Client: The target is a 4Fe-4S ferredoxin-type domain-containing protein from Oscillospiraceae, a kind of domain whose cysteines typically hold iron-sulfur clusters. The binder is an 80-residue minibinder. These are the two chains.
Target sequence: MRTKTVEPITAEKLAGCGRCQKCSRGCPGHIDIPAMLEIYCKFQTGEKAALRPIKDFQKQGLPIYCIECGACTDHCPRHFDVRAAVKELAIQSMMQ
Starting design: SMNKMELVAIYLLVLELAKEARKAKGKKLRLILEILKIILEIVKQNKDNPEKAEQLKDMIKIVIKHVEKKIKKEEEEESN
How does the starting design sit?

Consultant: It lays helix 1 and helix 3 against the target. From helix 1, binder residues K4, M5 and V8 meet the target's tail around M94, M95 and Q96. Y11 touches the target's I64, A90 and M94 and hydrogen-bonds to the backbone of C66, L12 meets I91, L15 sits on I67 and K87, and R22 hydrogen-bonds to the backbone of I67 and E68. From helix 3, K52 reaches S93 and M94, Q55 covers L62, I64 and Y65, D58 pairs with K59, and M59, I62, V63 and H66 line the stretch from Y65 to I67 and nearby P28. Structures and outcomes alike come from a prediction model, and no experiment has confirmed any of them.

Client: Trial 1 makes one substitution in the binder, D58N, which removes a negative charge. What happens?

Consultant: The calculation sees almost no difference, so the starting design remains the current lead. D58 forms a salt bridge with the target's K59 and also touches Y65. N58 gives up the salt bridge but hydrogen-bonds to Y65 while still resting on it. The new hydrogen bond may roughly offset the lost charge pairing.

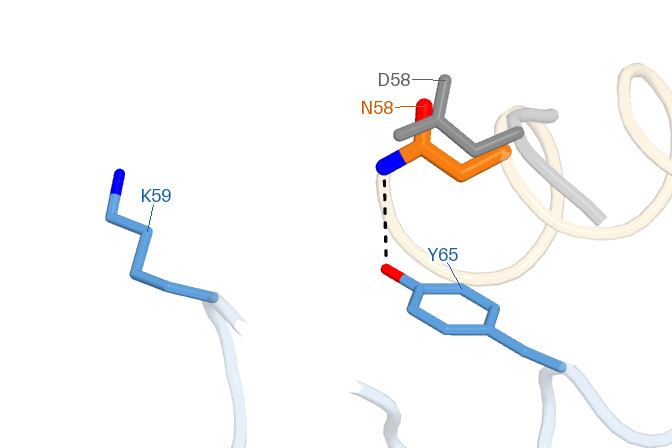
Close-up of D58N, with the old side chain gray, the new one orange, and the target's K59 and Y65 blue. Each close-up shows one of several predicted models, with close polar atoms joined by dashes; the text goes by what most predictions agree on, which may be fewer bonds.

Client: Trial 2 is Y11V, a small greasy side chain for a large aromatic one.

Consultant: It is predicted to impair binding, and the lead stays as it is. Y11 spans the target's I64, A90 and M94 and hydrogen-bonds to the backbone of C66. V11 keeps only I64. A likely reason is size: valine is too short to cover the same surface, and it has no hydroxyl group.

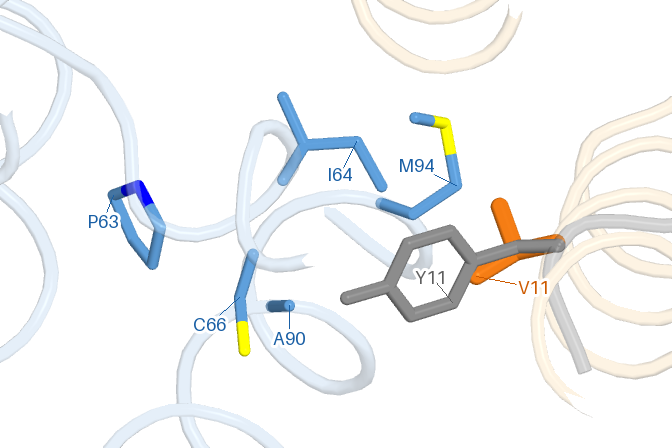
Close-up of Y11V, with the target's I64, C66, A90 and M94 among the residues drawn.

Client: Trial 3 puts a charge on helix 3 with I62E.

Consultant: The prediction barely moves, and the lead is unchanged. That is surprising, because I62 rests on the target's Y65 and I67, while E62 has no steady contact with the target at all. The binder's H66 also loses its contact with P28. The contacts don't explain why so little is lost.

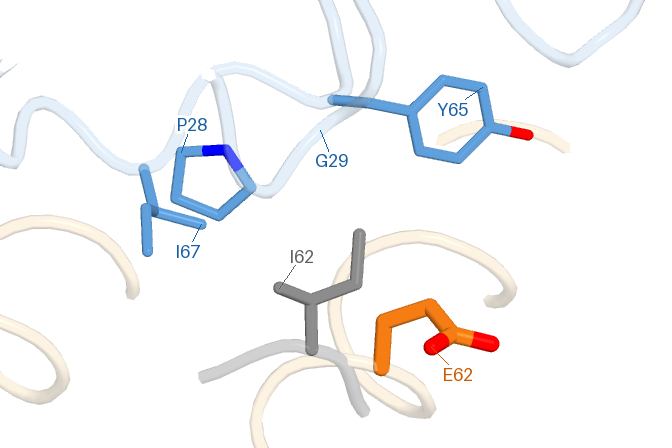
Close-up of I62E, with the target's P28, G29, Y65 and I67 drawn.

Client: Trial 4 combines four substitutions: K4T, Y11A, K52E and Q55F.

Consultant: The set is strongly disfavored by the calculation, and the lead stands. The model no longer places the binder reliably, so the new side chains have no contacts worth reading. What is at stake is clear from the lead: K4 and K52 hydrogen-bond to the backbone of the target's Q96 and S93, Y11 covers I64, A90 and M94, and Q55 covers L62, I64 and Y65. Shrinking Y11 probably contributes, given Y11V, but the four effects can't be separated.

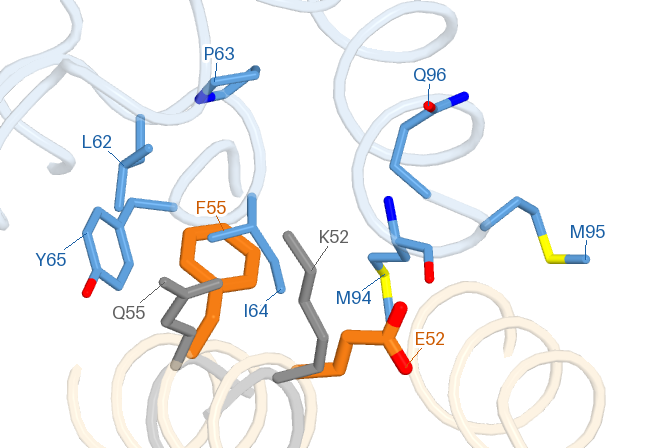
Close-up of Q55F and K52E, the variant laid onto the earlier design's pose, with the target's L62, I64, Y65 and M94 among the residues drawn.

Client: Trial 5 is another set: K4T, Y11I, L15K and H66Y.

Consultant: It is predicted to bind far more weakly, so nothing is carried forward. T4 only grazes the target's M94 and M95, and I11 keeps M94 alone. K15 swaps leucine's contacts with I67 and K87 for hydrogen bonds to the backbone of I64 and C66. Y66 shifts from P28 to I67. The binder's M5 and V8 also let go of the target's tail. The general loss of greasy contact may be the cause, though no single substitution can be blamed.

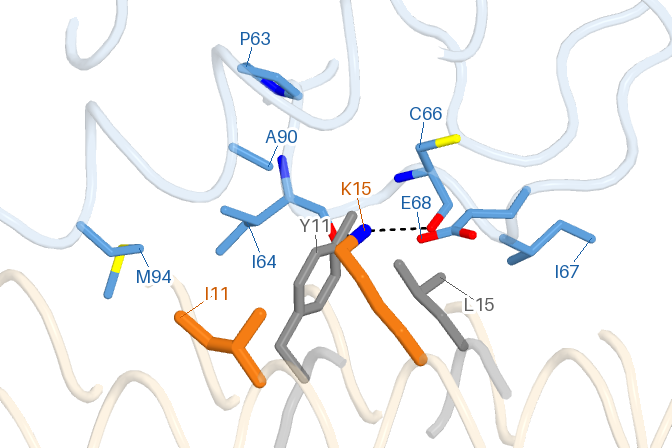
Close-up of L15K and Y11I, with the target's I64, C66, I67 and M94 among the residues drawn.

Client: Trial 6 brings in polar and charged side chains: Y11S, L12E, Q55N and L56R.

Consultant: The calculation disfavors this set heavily too, and the lead holds. Again the predicted placement is too uncertain to read contacts from. In the lead, Y11 and L12 give helix 1 much of its greasy contact, L12 through the target's I91, while L56 lies at the edge of I64. Placing polar or charged groups at three greasy or aromatic positions plausibly weakens the interface, but the shares remain unknown.

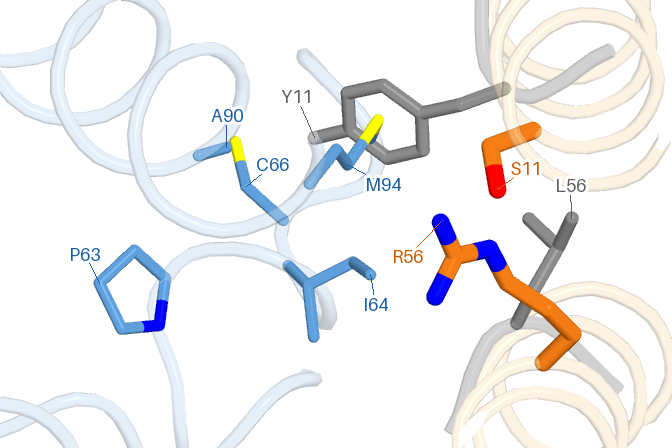
Close-up of Y11S and L56R, with the target's I64, C66, A90 and M94 among the residues drawn.

Client: Trial 7 returns to a single substitution, R22I.

Consultant: It is predicted to bind more weakly, and the lead stays. R22 hydrogen-bonds to the backbone of the target's I67 and E68 and lies against C69. I22 merely skims E68 and C69. Isoleucine's side chain cannot hydrogen-bond, which probably accounts for much of the loss. Nearby, the binder's K19 moves onto E68 but also comes close to K87, which carries the same charge.

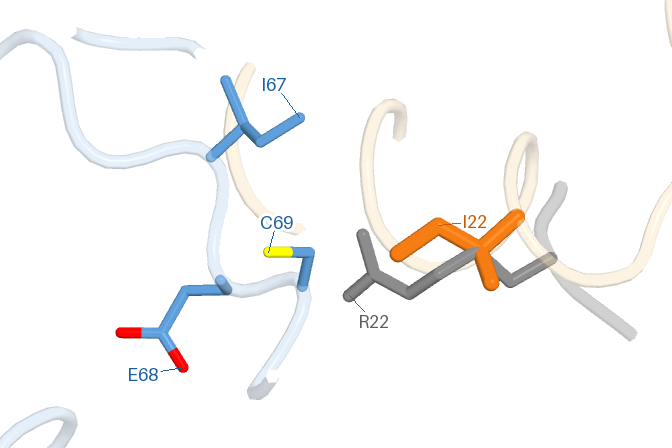
Close-up of R22I, with the target's I67, E68 and C69 drawn.

Client: Trial 8 joins Y11H, K52R, L56Q and M59Q.

Consultant: The set is disfavored by the calculation, and the lead is kept. H11 holds the target's I64 and M94 but loses A90 and the hydrogen bond to the backbone of C66. R52 reproduces K52's contacts with S93 and M94. Q56 stays marginal. Q59 keeps Y65, and trades I67 for a hydrogen bond to the backbone of C66. The change at Y11 is a reasonable suspect, but this set can't prove it.

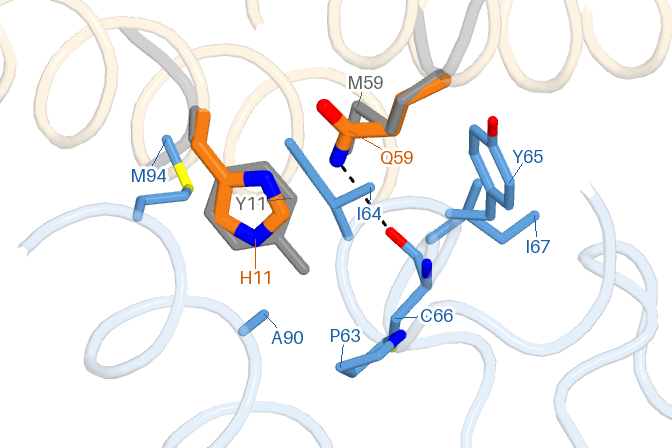
Close-up of Y11H and M59Q, with the target's I64, Y65, C66, I67 and M94 among the residues drawn.

Client: Trial 9 combines V8I, Q55D, D58N and E78A.

Consultant: This set is predicted to improve binding, and all four substitutions are carried forward in a new current lead. I8 touches the target's M94, D55 keeps L62 and I64 but leaves Y65, and N58 hydrogen-bonds to Y65. Position 78 has no steady contact before or after. L56 and M59 now rest on I64, yet Y11 and K52 each lose a backbone hydrogen bond and L12 loses I91. This mixed tally doesn't explain the gain. D58N alone changes little, so the benefit lies in the other three or in the combination.

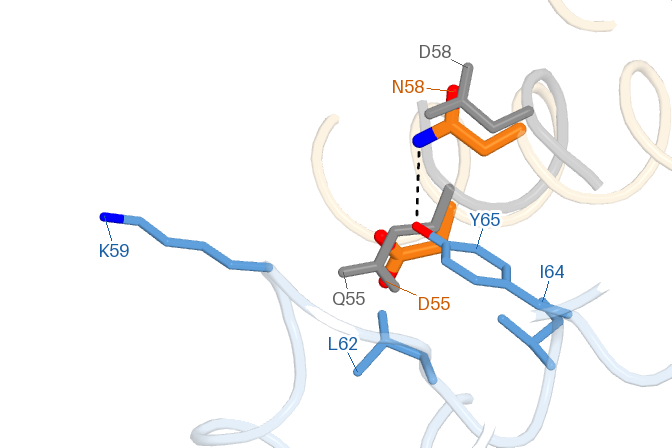
Close-up of Q55D and D58N, with the target's K59, L62, I64 and Y65 drawn.

Client: Trial 10 tests L56F on that lead.

Consultant: It is predicted to impair binding, and the lead is retained. Both L56 and F56 rest on the target's I64, and K4 even gains a hydrogen bond to the backbone of M95. The contact list therefore gives no reason. The bulkier ring may simply fit less well here.

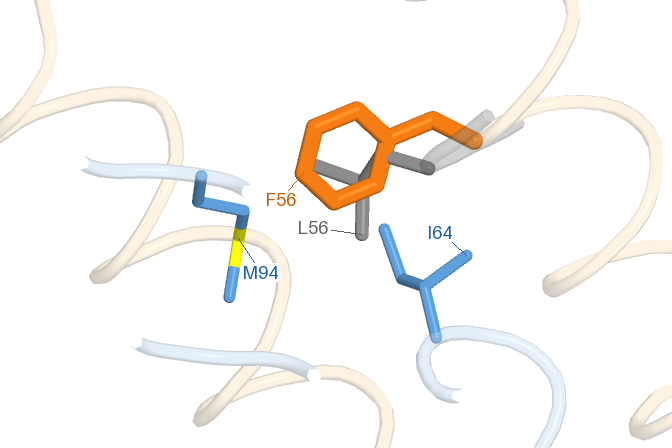
Close-up of L56F, with the target's I64 and M94 drawn.

Client: Trial 11 isolates Y11H, which appeared earlier within a set.

Consultant: On its own it is also predicted to bind more weakly, so Y11 stays. In this lead Y11 covers the target's I64, A90 and M94, whereas H11 holds only I64. K52 regains its hydrogen bond to the backbone of S93, without rescuing the result. Histidine's smaller, more polar ring probably suits this greasy patch less well.

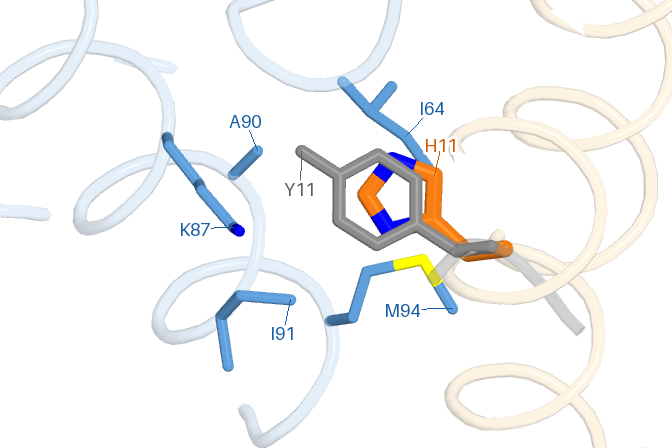
Close-up of Y11H, with the target's I64, A90, I91 and M94 among the residues drawn.

Client: Trial 12 enlarges a greasy position with L15Y.

Consultant: The calculation disfavors it by a wide margin, and L15 remains. L15 touches the target's I67, E68 and K87. Y15 hydrogen-bonds to E68 and still lies against E68 and K87, but it leaves I67. Losing that greasy contact may matter more than the added hydrogen bond, although the drop looks large for one contact.

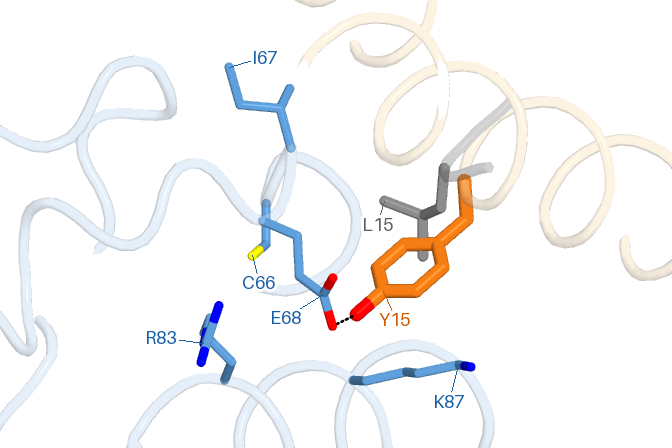
Close-up of L15Y, with the target's I67, E68 and K87 among the residues drawn.

Client: Trial 13 trims helix 3 with I62A.

Consultant: It is predicted to bind far more weakly, and the lead keeps I62. That residue rests on the target's P28 and Y65, while A62 has no steady contact. Nearby, D55 loses L62 and N58 loses its hydrogen bond to Y65. Alanine is probably too small to fill the space. I62E also loses its contacts yet costs little in the starting design, so the position's importance may depend on its surroundings.

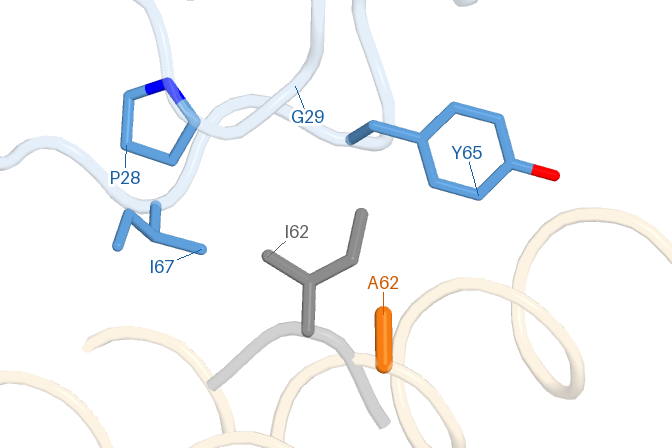
Close-up of I62A, with the target's P28, G29, Y65 and I67 drawn.

Client: Trial 14 groups K4R, L56F, N58A and I62L.

Consultant: The group is predicted to be far worse, and none of it is kept. R4 retains the hydrogen bond to the backbone of the target's Q96 and adds M95. F56 stays on I64. A58 still touches Y65 but cannot hydrogen-bond through its side chain. L62 leaves P28 and Y65 for I67. L56F is unfavorable alone, but the rest of the loss can't be assigned.

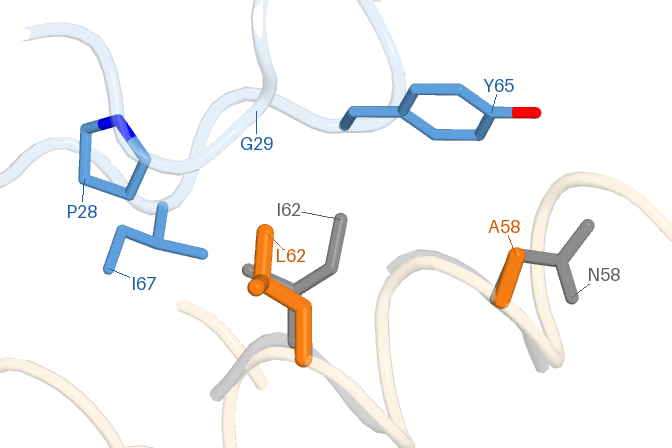
Close-up of I62L and N58A, with the target's P28, G29, Y65 and I67 drawn.

Client: Trial 15 is V63A, another reduction in size on helix 3.

Consultant: It is favored by the calculation, and A63 joins the current lead. V63 rests on the target's I67, while A63 only brushes it. Less contact with a better prediction is not something the contacts explain. The smaller side chain may relieve crowding.

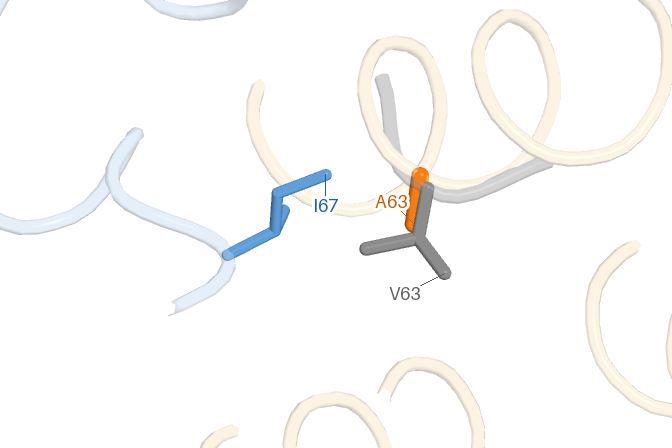
Close-up of V63A, with the target's I67 drawn.

Client: Trial 16 adds bulk with M5Y, D55F, N58L and H66I.

Consultant: The calculation disfavors the set strongly, and the lead is unchanged. Y5 gains the target's M95, F55 spreads over Q58, L62 and I64, L58 keeps Y65, and I66 touches P28 and I67. But the hydrogen bonds from D55 to Q58 and from N58 to Y65 disappear, as does K4's to the backbone of Q96. Extra greasy contact apparently doesn't make up for lost polar contact, though the blame can't be divided.

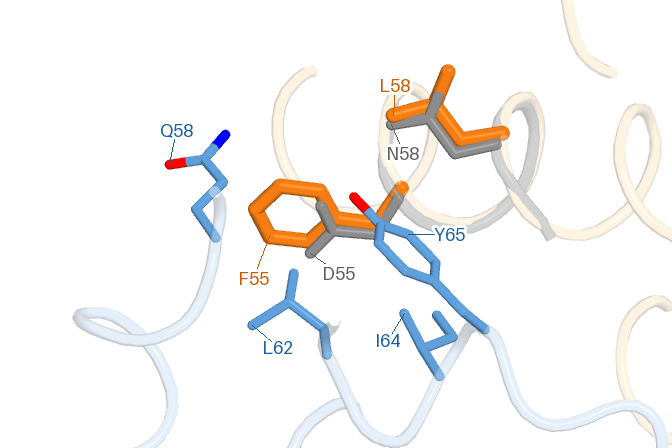
Close-up of D55F and N58L, with the target's Q58, L62, I64 and Y65 drawn.

Client: Which design stands as the overall best?

Consultant: The lead from trial 15, which carries V8I, Q55D, D58N, V63A and E78A. It is predicted to bind much more tightly than the starting design.
Final design: SMNKMELIAIYLLVLELAKEARKAKGKKLRLILEILKIILEIVKQNKDNPEKAEDLKNMIKIAIKHVEKKIKKEEEEASN

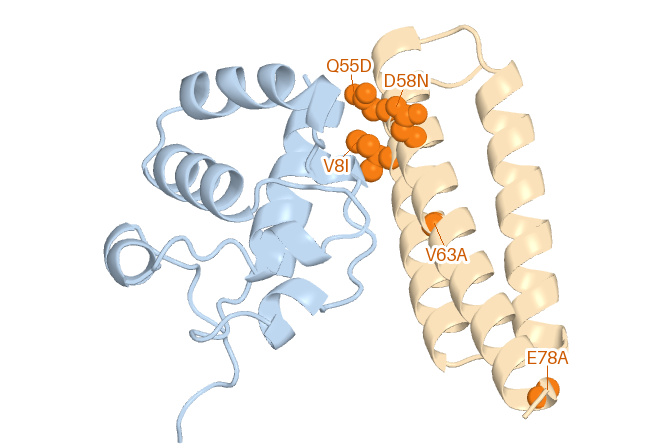
The whole final complex, with the target pale blue, the binder pale orange, and the side chains that differ from the start shown as orange spheres.

Client: What does this target want from a binder?

Consultant: The predictions favor a large aromatic side chain at binder position 11, over the target's I64, A90 and M94; valine and histidine each do worse alone. Position 15 favors leucine against I67, since tyrosine is much worse and lysine appears only in a failing set. Position 22 wants arginine, for the backbone of I67 and E68.

On helix 3, position 62 favors isoleucine over alanine, with doubt left by the near-neutral glutamate. Position 63 prefers small alanine, and position 56 prefers leucine to phenylalanine. Positions 55 and 58 seem to suit short polar side chains facing Q58 and Y65, but their greasy replacements are tested only in sets. Lysines at 4 and 52 reach the backbone of the target's tail, though their value is never isolated, nor is that of isoleucine at 8.

What to avoid is shrinking Y11 or I62, removing R22's hydrogen bonds, or adding bulk at 15 or 56. More contact alone is a poor guide: V63A loses contact and is still favored.